# Shaping a minibinder for a Streptomyces DUF5753 protein

Let's begin with the surface our binder covers: one face of a helix, the neighbouring strands, and loops that offer a tryptophan and a glutamate. It is a hydrophobic patch with acidic residues alongside, and it belongs to a DUF5753 domain-containing protein from Streptomyces.

Here is the target: MIDTSHQAWWGAYANVLPSTYADLIALENEATVIRCYSPQLIGALLQTPAYAHALISSSPRASTQKTASALVQVRQGRREILTRPDNPTELRTVIDESALHPRAGAAADLMRDQLLILLSMTERENVTLRVMPLDAPLNPGLTSNMTIMKFGDPWQPVAMVDHNRGGVFLEAPEDVNAFTEVFDSVYESALPPNQSRELIKKYLKGNTYA

And here is our starting minibinder, 67 residues long: MSETRRILRSSMRRVQRAADVDDGDVRAVLRGIDDGRISSLASLLRAMRALDASGNASFISALFRRR

Computed backbone of the complex, before any changes:
Amino acid sequence: MIDTSHQAWWGAYANVLPSTYADLIALENEATVIRCYSPQLIGALLQTPAYAHALISSSPRASTQKTASALVQVRQGRREILTRPDNPTELRTVIDESALHPRAGAAADLMRDQLLILLSMTERENVTLRVMPLDAPLNPGLTSNMTIMKFGDPWQPVAMVDHNRGGVFLEAPEDVNAFTEVFDSVYESALPPNQSRELIKKYLKGNTYA
Amino acid sequence: MSETRRILRSSMRRVQRAADVDDGDVRAVLRGIDDGRISSLASLLRAMRALDASGNASFISALFRRR
């Protein structure tokens, strides 16, 4: 017997989503805590539509504007897990300071609007954001993205690494524990949340986007 | 039977009751669980997606449903 009272919103995009991407969205929707590190770029759950569009449109796999627009809408829909009124997902995330830097060729307000959204999201109780400073000590975790999703009982956490050919899920307890240790190292090396917000404000005020 | 295997099997039976999933597909997944080929949530999702020609998108929420 199929229960259709809670249909997944991403089903409307089935024709453009690889199955591993659909699985990621479903897991995100059920996760209680997400730990995420994304080097060089603002993480997907915190991207504005304009930022996401600029990134997706530069990809050879988004060959039409219609496909690119659909993928942007999917990325925006994924953010609902942070803002929904019931059981919002807890996000613990690290971004590199390099991700705050102006981008050559970008529209003047693209990064300004992106940094404003980061600051807005840090005001939520369920979002903790730290910035890895440019002068941070060497750390092997800085070479790879990672997402670690925790669930309610009885489900064990799942780690995911984003790849050019889709995500790679890592599920063995020793693999998940290794990623968790690496994430914790990256997280503790990053600036505390208050200093991270001040650094974001500094980039926002620096007039590098004008 | 390991605790992980017990959880995976129990979850598949909940899916069977809550979603319109072919009995042959359920048996194939249970065999994979017993063989150790399906040993975690993500490997379970991959196996169910490989068998889901009809687009039974609701099976994932059934894995997490407590009712």

Every structure and outcome we discuss is a computed prediction, untested by experiment.

At the outset, the binder's Ile7, Leu8 and Ser11, in helix 1, gather around target Trp155. Helix 3 sets Leu41 against target Leu27, Phe151 and Trp155, and pairs Arg49 with target Asp23. Helix 4 brings in Leu63 and Phe64, again at Trp155. We compare each candidate with the reference, meaning the best design so far.

## 1. Ser11Met

We assess Ser11Met, and the predicted verdict is a loss. The binder's serine, in helix 1, rests against target Trp155. With methionine, the binder has no reliable placement on the target. Perhaps the longer side chain lacks room beside the indole ring. We keep serine.

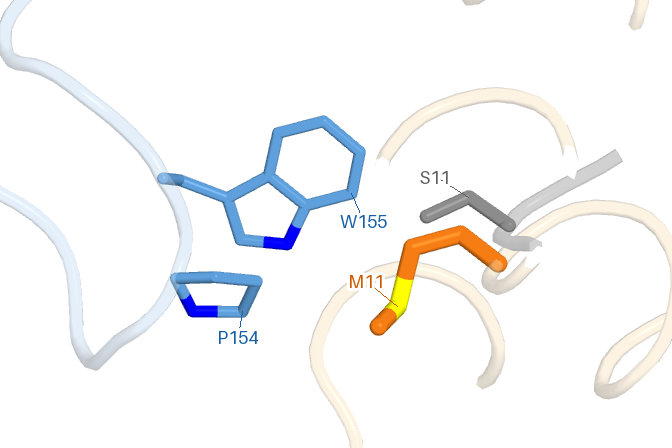
Ser11Met beside target Pro154 and Trp155, with the old side chain in gray, the new one in orange and target residues in blue. Dashes in these pictures mark polar contacts in a single prediction; the text counts only contacts that most of the models share.

## 2. Ser43Glu

Ser43Glu appears to have no effect on predicted binding. This helix 3 serine only grazes target Glu171, and the glutamate finds no lasting partner. You might expect the two acids to repel, but the position seems too peripheral for that to matter. The reference stands.

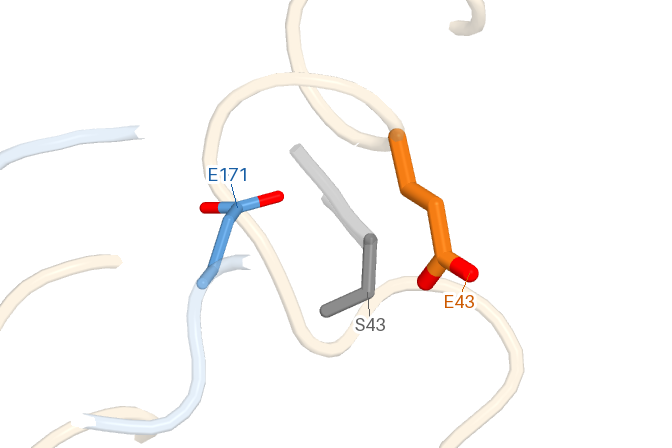
Ser43Glu with target Glu171.

## 3. Arg66Asp

In the predictions, the Arg66Asp variant looks like neither a better nor a worse binder than the reference. Arg66, in the binder's tail, leans on target Asp153 and hydrogen-bonds to its backbone. Aspartate gives up both interactions, which suggests they contribute little. We stay with arginine.

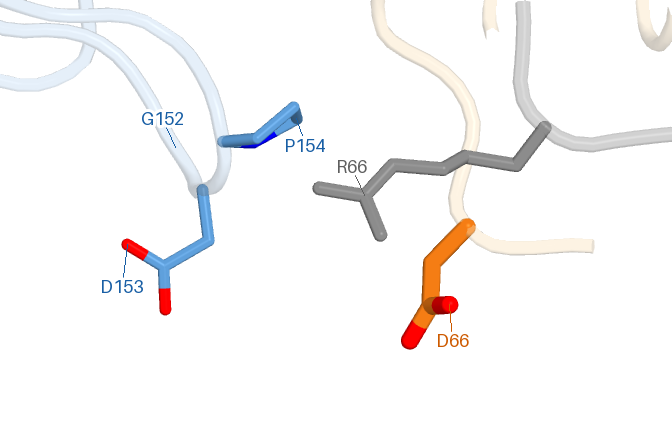
Arg66Asp near target Gly152, Asp153 and Pro154.

## 4. Leu41Phe

After Leu41Phe, predicted binding deteriorates. From helix 3, the leucine nestles among target Leu27, Phe151 and Trp155, whereas the phenylalanine variant cannot be placed with confidence. Both side chains are hydrophobic, so the likely difficulty is shape: a broad, rigid ring may fit poorly here. Leucine stays.

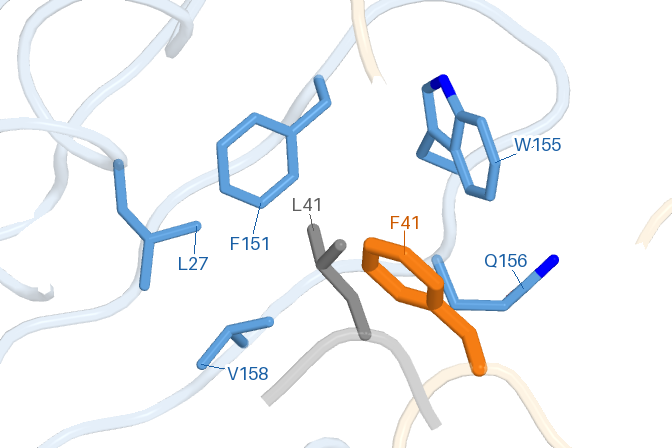
Leu41Phe among target Leu27, Phe151, Trp155 and Val158.

## 5. Ser40Ile and Arg65Asn

We assess Ser40Ile with Arg65Asn, and the computed verdict is a loss. Ser40, in the binder loop before helix 3, hydrogen-bonds to target Glu171, while Arg65 in the tail has no regular partner. The variant's position on the target is uncertain. Isoleucine lacks serine's hydroxyl, a plausible cause, but we cannot separate the two changes. Neither is kept.

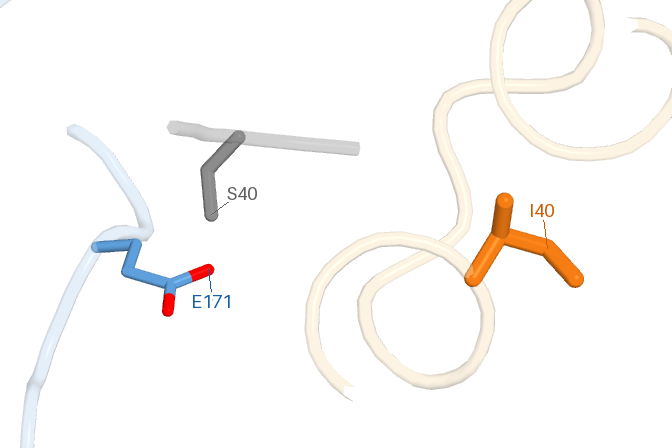
Ser40Ile near target Glu171, with the variant overlaid on the earlier design's pose.

## 6. Ser40Lys and Ala42Tyr

Ser40Lys with Ala42Tyr appears to impair predicted binding. In the reference, binder Ser40 bonds to target Glu171, and Ala42, in helix 3, touches target Phe169. With both replaced, no dependable arrangement emerges. Lysine could in principle pair with glutamate, but its length, or the bulk of tyrosine, may be too much here. The reference is unchanged.

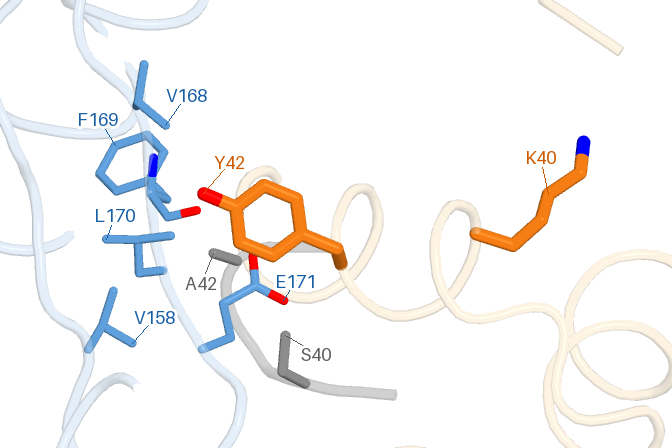
Ala42Tyr and Ser40Lys near target Val158, Phe169 and Glu171, with the variant overlaid on the earlier design's pose.

## 7. Arg46Met

The Arg46Met variant looks like a worse binder than the reference, as modelled. Arg46, in helix 3, merely brushes target Asp23, yet with methionine the binder's placement becomes unreliable. So faint a contact hardly explains the result, though positive charge may help near this acidic surface. We retain arginine.

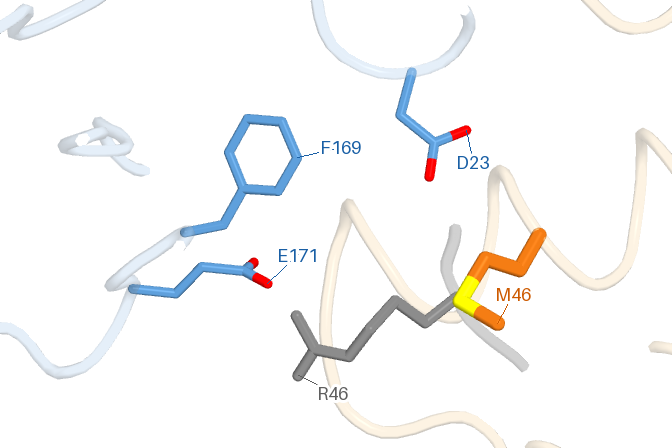
Arg46Met with target Asp23, Phe169 and Glu171.

## 8. Ala42Val

After Ala42Val, predicted binding improves greatly. Alanine at this helix 3 position reaches only target Phe169. Valine fits against target Val158, Phe169 and Glu171, and makes a backbone hydrogen bond to Glu171. Elsewhere, binder Leu44 comes to rest on target Trp155.

Because this change comes alone, we can give it the credit. Its extra methyl groups probably fill a hydrophobic hollow over the target's strands that alanine leaves partly empty. This candidate becomes the reference.

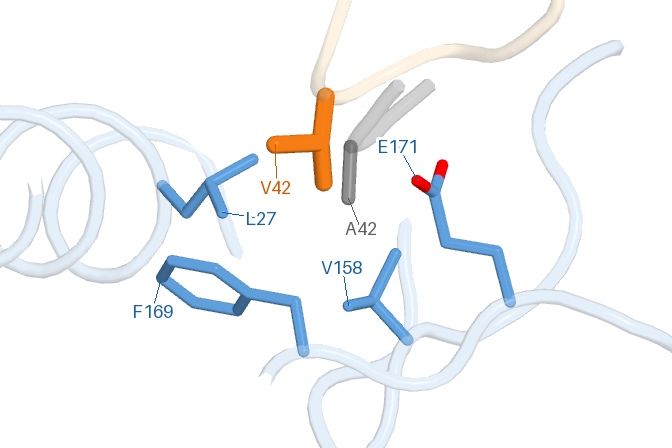
Ala42Val among target Leu27, Val158, Phe169 and Glu171.

## 9. Ser11Ala and Ile60Val

We assess Ser11Ala with Ile60Val, and the predicted verdict is a gain. Binder Ala11 lies against target Trp155, as serine does. In helix 4, Ile60 has no persistent contact in the current reference, and valine just skims target Ala26 and Glu30. Meanwhile, binder Leu44 leaves Trp155, and binder Ser61 loses a hydrogen bond to target Glu30.

The contacts alone don't explain the gain. A small nonpolar side chain may suit the indole better than a hydroxyl does, but either change could be responsible. Both join Val42 in the new reference.

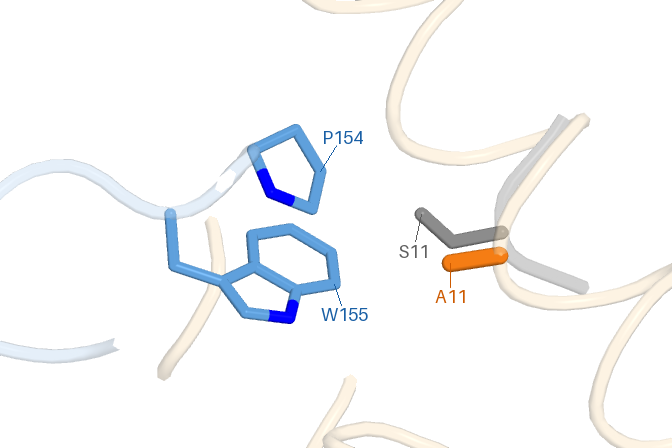
Ser11Ala beside target Pro154 and Trp155.

## 10. Arg13Glu

Arg13Glu appears to leave predicted binding where it is. Neither side chain at this helix 1 position engages the target consistently, which is presumably why even a reversal of charge is tolerated. We do not carry it forward.

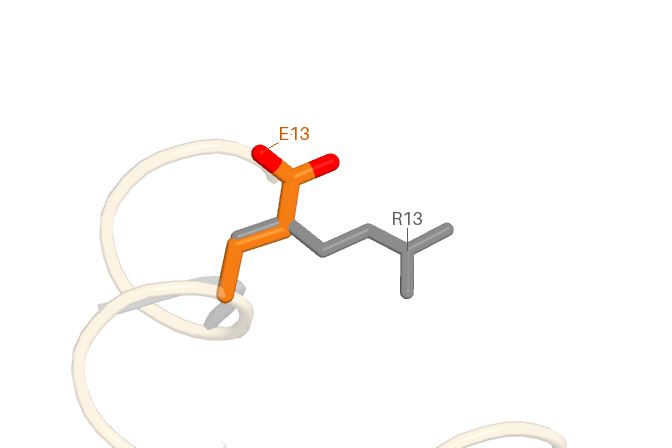
Arg13Glu, with no target residue close enough to be drawn.

## 11. Val42Phe and Phe64Tyr

The variant with Val42Phe and Phe64Tyr is predicted to be a far worse binder than the reference. Binder Val42 sits against target Val158, Phe169 and Glu171, and Phe64, in helix 4, against target Glu30, Phe151 and Trp155. The variant yields no trustworthy complex. A ring may overfill valine's space, or tyrosine's hydroxyl may be awkward to bury, and we cannot tell which. Both changes are dropped.

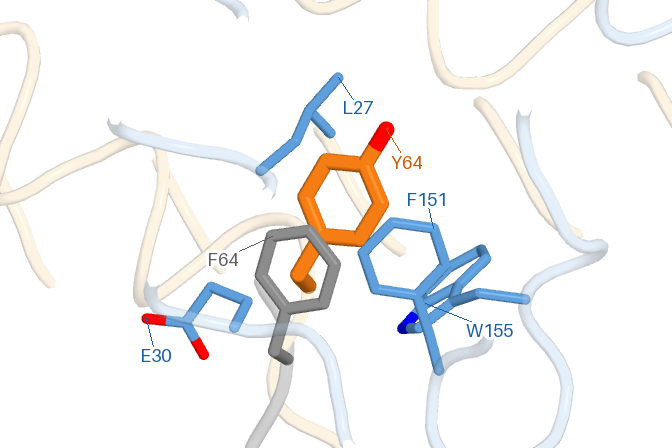
Phe64Tyr among target Leu27, Glu30, Phe151 and Trp155.

## 12. Ile7Val and Ala19Pro

After Ile7Val and Ala19Pro, both in helix 1, predicted binding remains comparable. Valine preserves isoleucine's contacts with target Pro154 and Trp155, and position 19 stays out of the interface. Binder Leu41 does lose touch with target Leu27, and proline can disturb a helix, but we see no net cost. The reference holds.

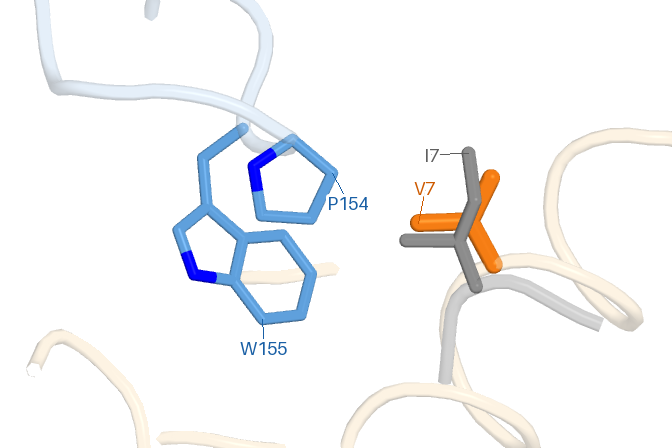
Ile7Val beside target Pro154 and Trp155.

## 13. Ile7Val

We assess Ile7Val alone, and the computed verdict is neutral. Again, either binder side chain lies against target Pro154 and Trp155. Isoleucine's extra carbon seems dispensable, but removing it brings no advantage, so Ile7 stays.

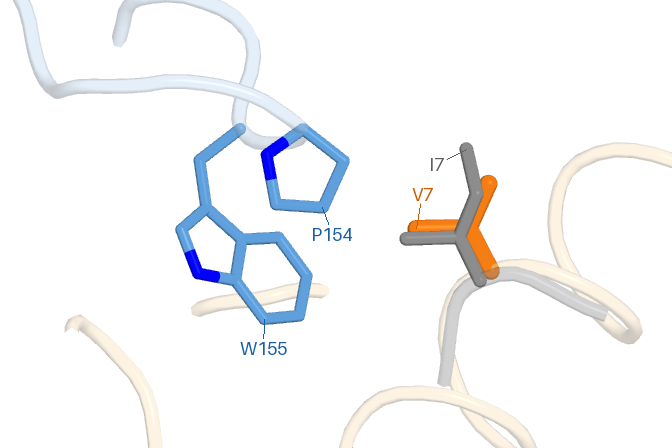
Ile7Val with target Pro154 and Trp155.

## 14. Leu8Phe and Leu41Phe

Leu8Phe with Leu41Phe appears to impair predicted binding severely. In helix 1, Phe8 meets target Trp155 just as leucine does. Binder Phe41 retains the contacts with target Leu27, Phe151 and Trp155 and the backbone hydrogen bond to Glu171, and it adds Val158. Binder Leu44 also returns to Trp155.

Notice that touching more of the target need not mean fitting it better. The contacts don't account for this loss, though crowding would be consistent with candidate 4, where Leu41Phe comes alone. We keep both leucines.

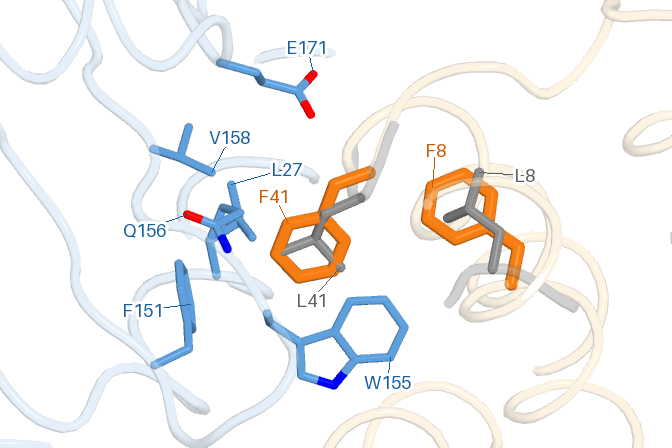
Leu41Phe and Leu8Phe with target Leu27, Phe151, Trp155, Val158 and Glu171.

## 15. Ala11Trp and Arg49Val

As modelled, the variant with Ala11Trp and Arg49Val looks like a much worse binder than the reference. Binder Ala11 adjoins target Trp155, while Arg49, in helix 3, rests on target Ala22 and forms a salt bridge with Asp23. The variant has no convincing placement. Valine cannot make that bridge, and tryptophan may crowd position 11, as we suspect methionine does. Either could matter, and neither is kept.

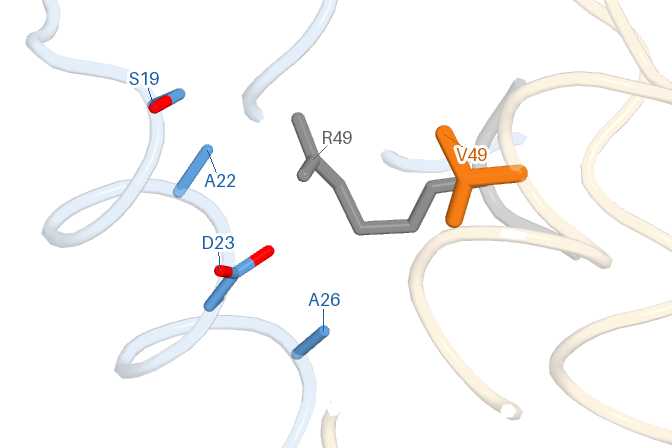
Arg49Val near target Ser19, Ala22, Asp23 and Ala26.

## 16. Val42Ala and Asn56Ser

After Val42Ala and Asn56Ser, predicted binding deteriorates sharply. Binder Ala42 still touches target Phe169 and keeps the backbone hydrogen bond to Glu171, but loses valine's close fit against Val158 and Glu171. In a binder loop, Asn56 lightly brushes target Gln7 and Ala8, whereas serine holds no stable contact. Binder Arg46 gains a hydrogen bond to target Ser19.

Given candidate 8, losing valine is the likelier cause, although Asn56Ser is never tried alone. We keep the reference.

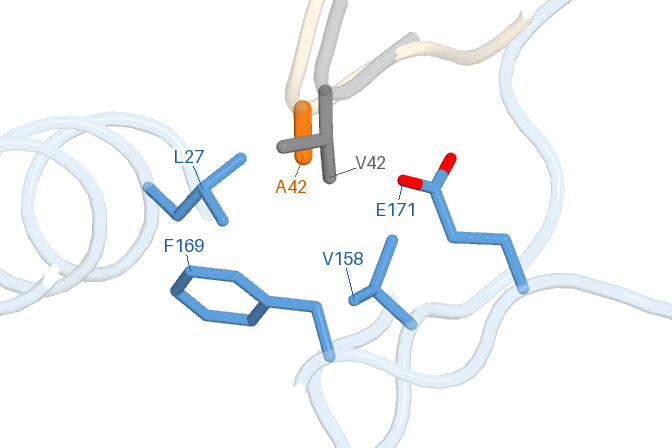
Val42Ala among target Leu27, Val158, Phe169 and Glu171.

## What this target wants from a binder

The best design overall is candidate 9, which carries Ser11Ala, Ala42Val and Ile60Val and is predicted to bind far better than the starting design.

Here is its sequence: MSETRRILRSAMRRVQRAADVDDGDVRAVLRGIDDGRISSLVSLLRAMRALDASGNASFVSALFRRR

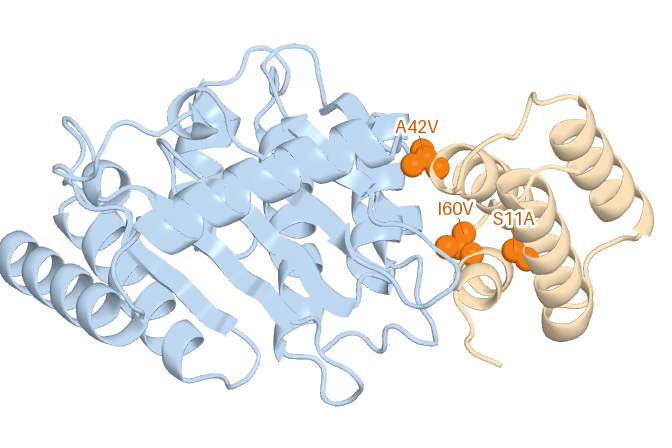
The whole final complex, with the target in pale blue, the binder in pale orange and side chains that differ from the start as orange spheres.

The predictions favor hydrophobic side chains of carefully matched size. The clearest case is valine at binder position 42, against target Val158 and Phe169. Beside it, they favor leucine at 41, meeting target Leu27, Phe151 and Trp155. Around that tryptophan, the binder places isoleucine or valine at 7, leucine at 8, a small residue at 11 and phenylalanine at 64, with a backbone hydrogen bond from Leu63. Binder Leu45 covers the target helix, and Ala57 touches target Ala8.

They also favor keeping partners for the target's acids. Binder Ser40 and backbone hydrogen bonds at 41 and 42 engage target Glu171, while binder Arg46 and Arg49 form salt bridges with target Asp23. Binder positions 13, 19, 43 and 66 tolerate the changes tried.

What the predictions disfavor is alanine in place of valine at 42, phenylalanine at 41, and methionine at 11 or 46. On the weaker evidence of paired changes, they also argue against aromatic rings at 8, 11 or 42, tyrosine at 64, and giving up Ser40 or Arg49.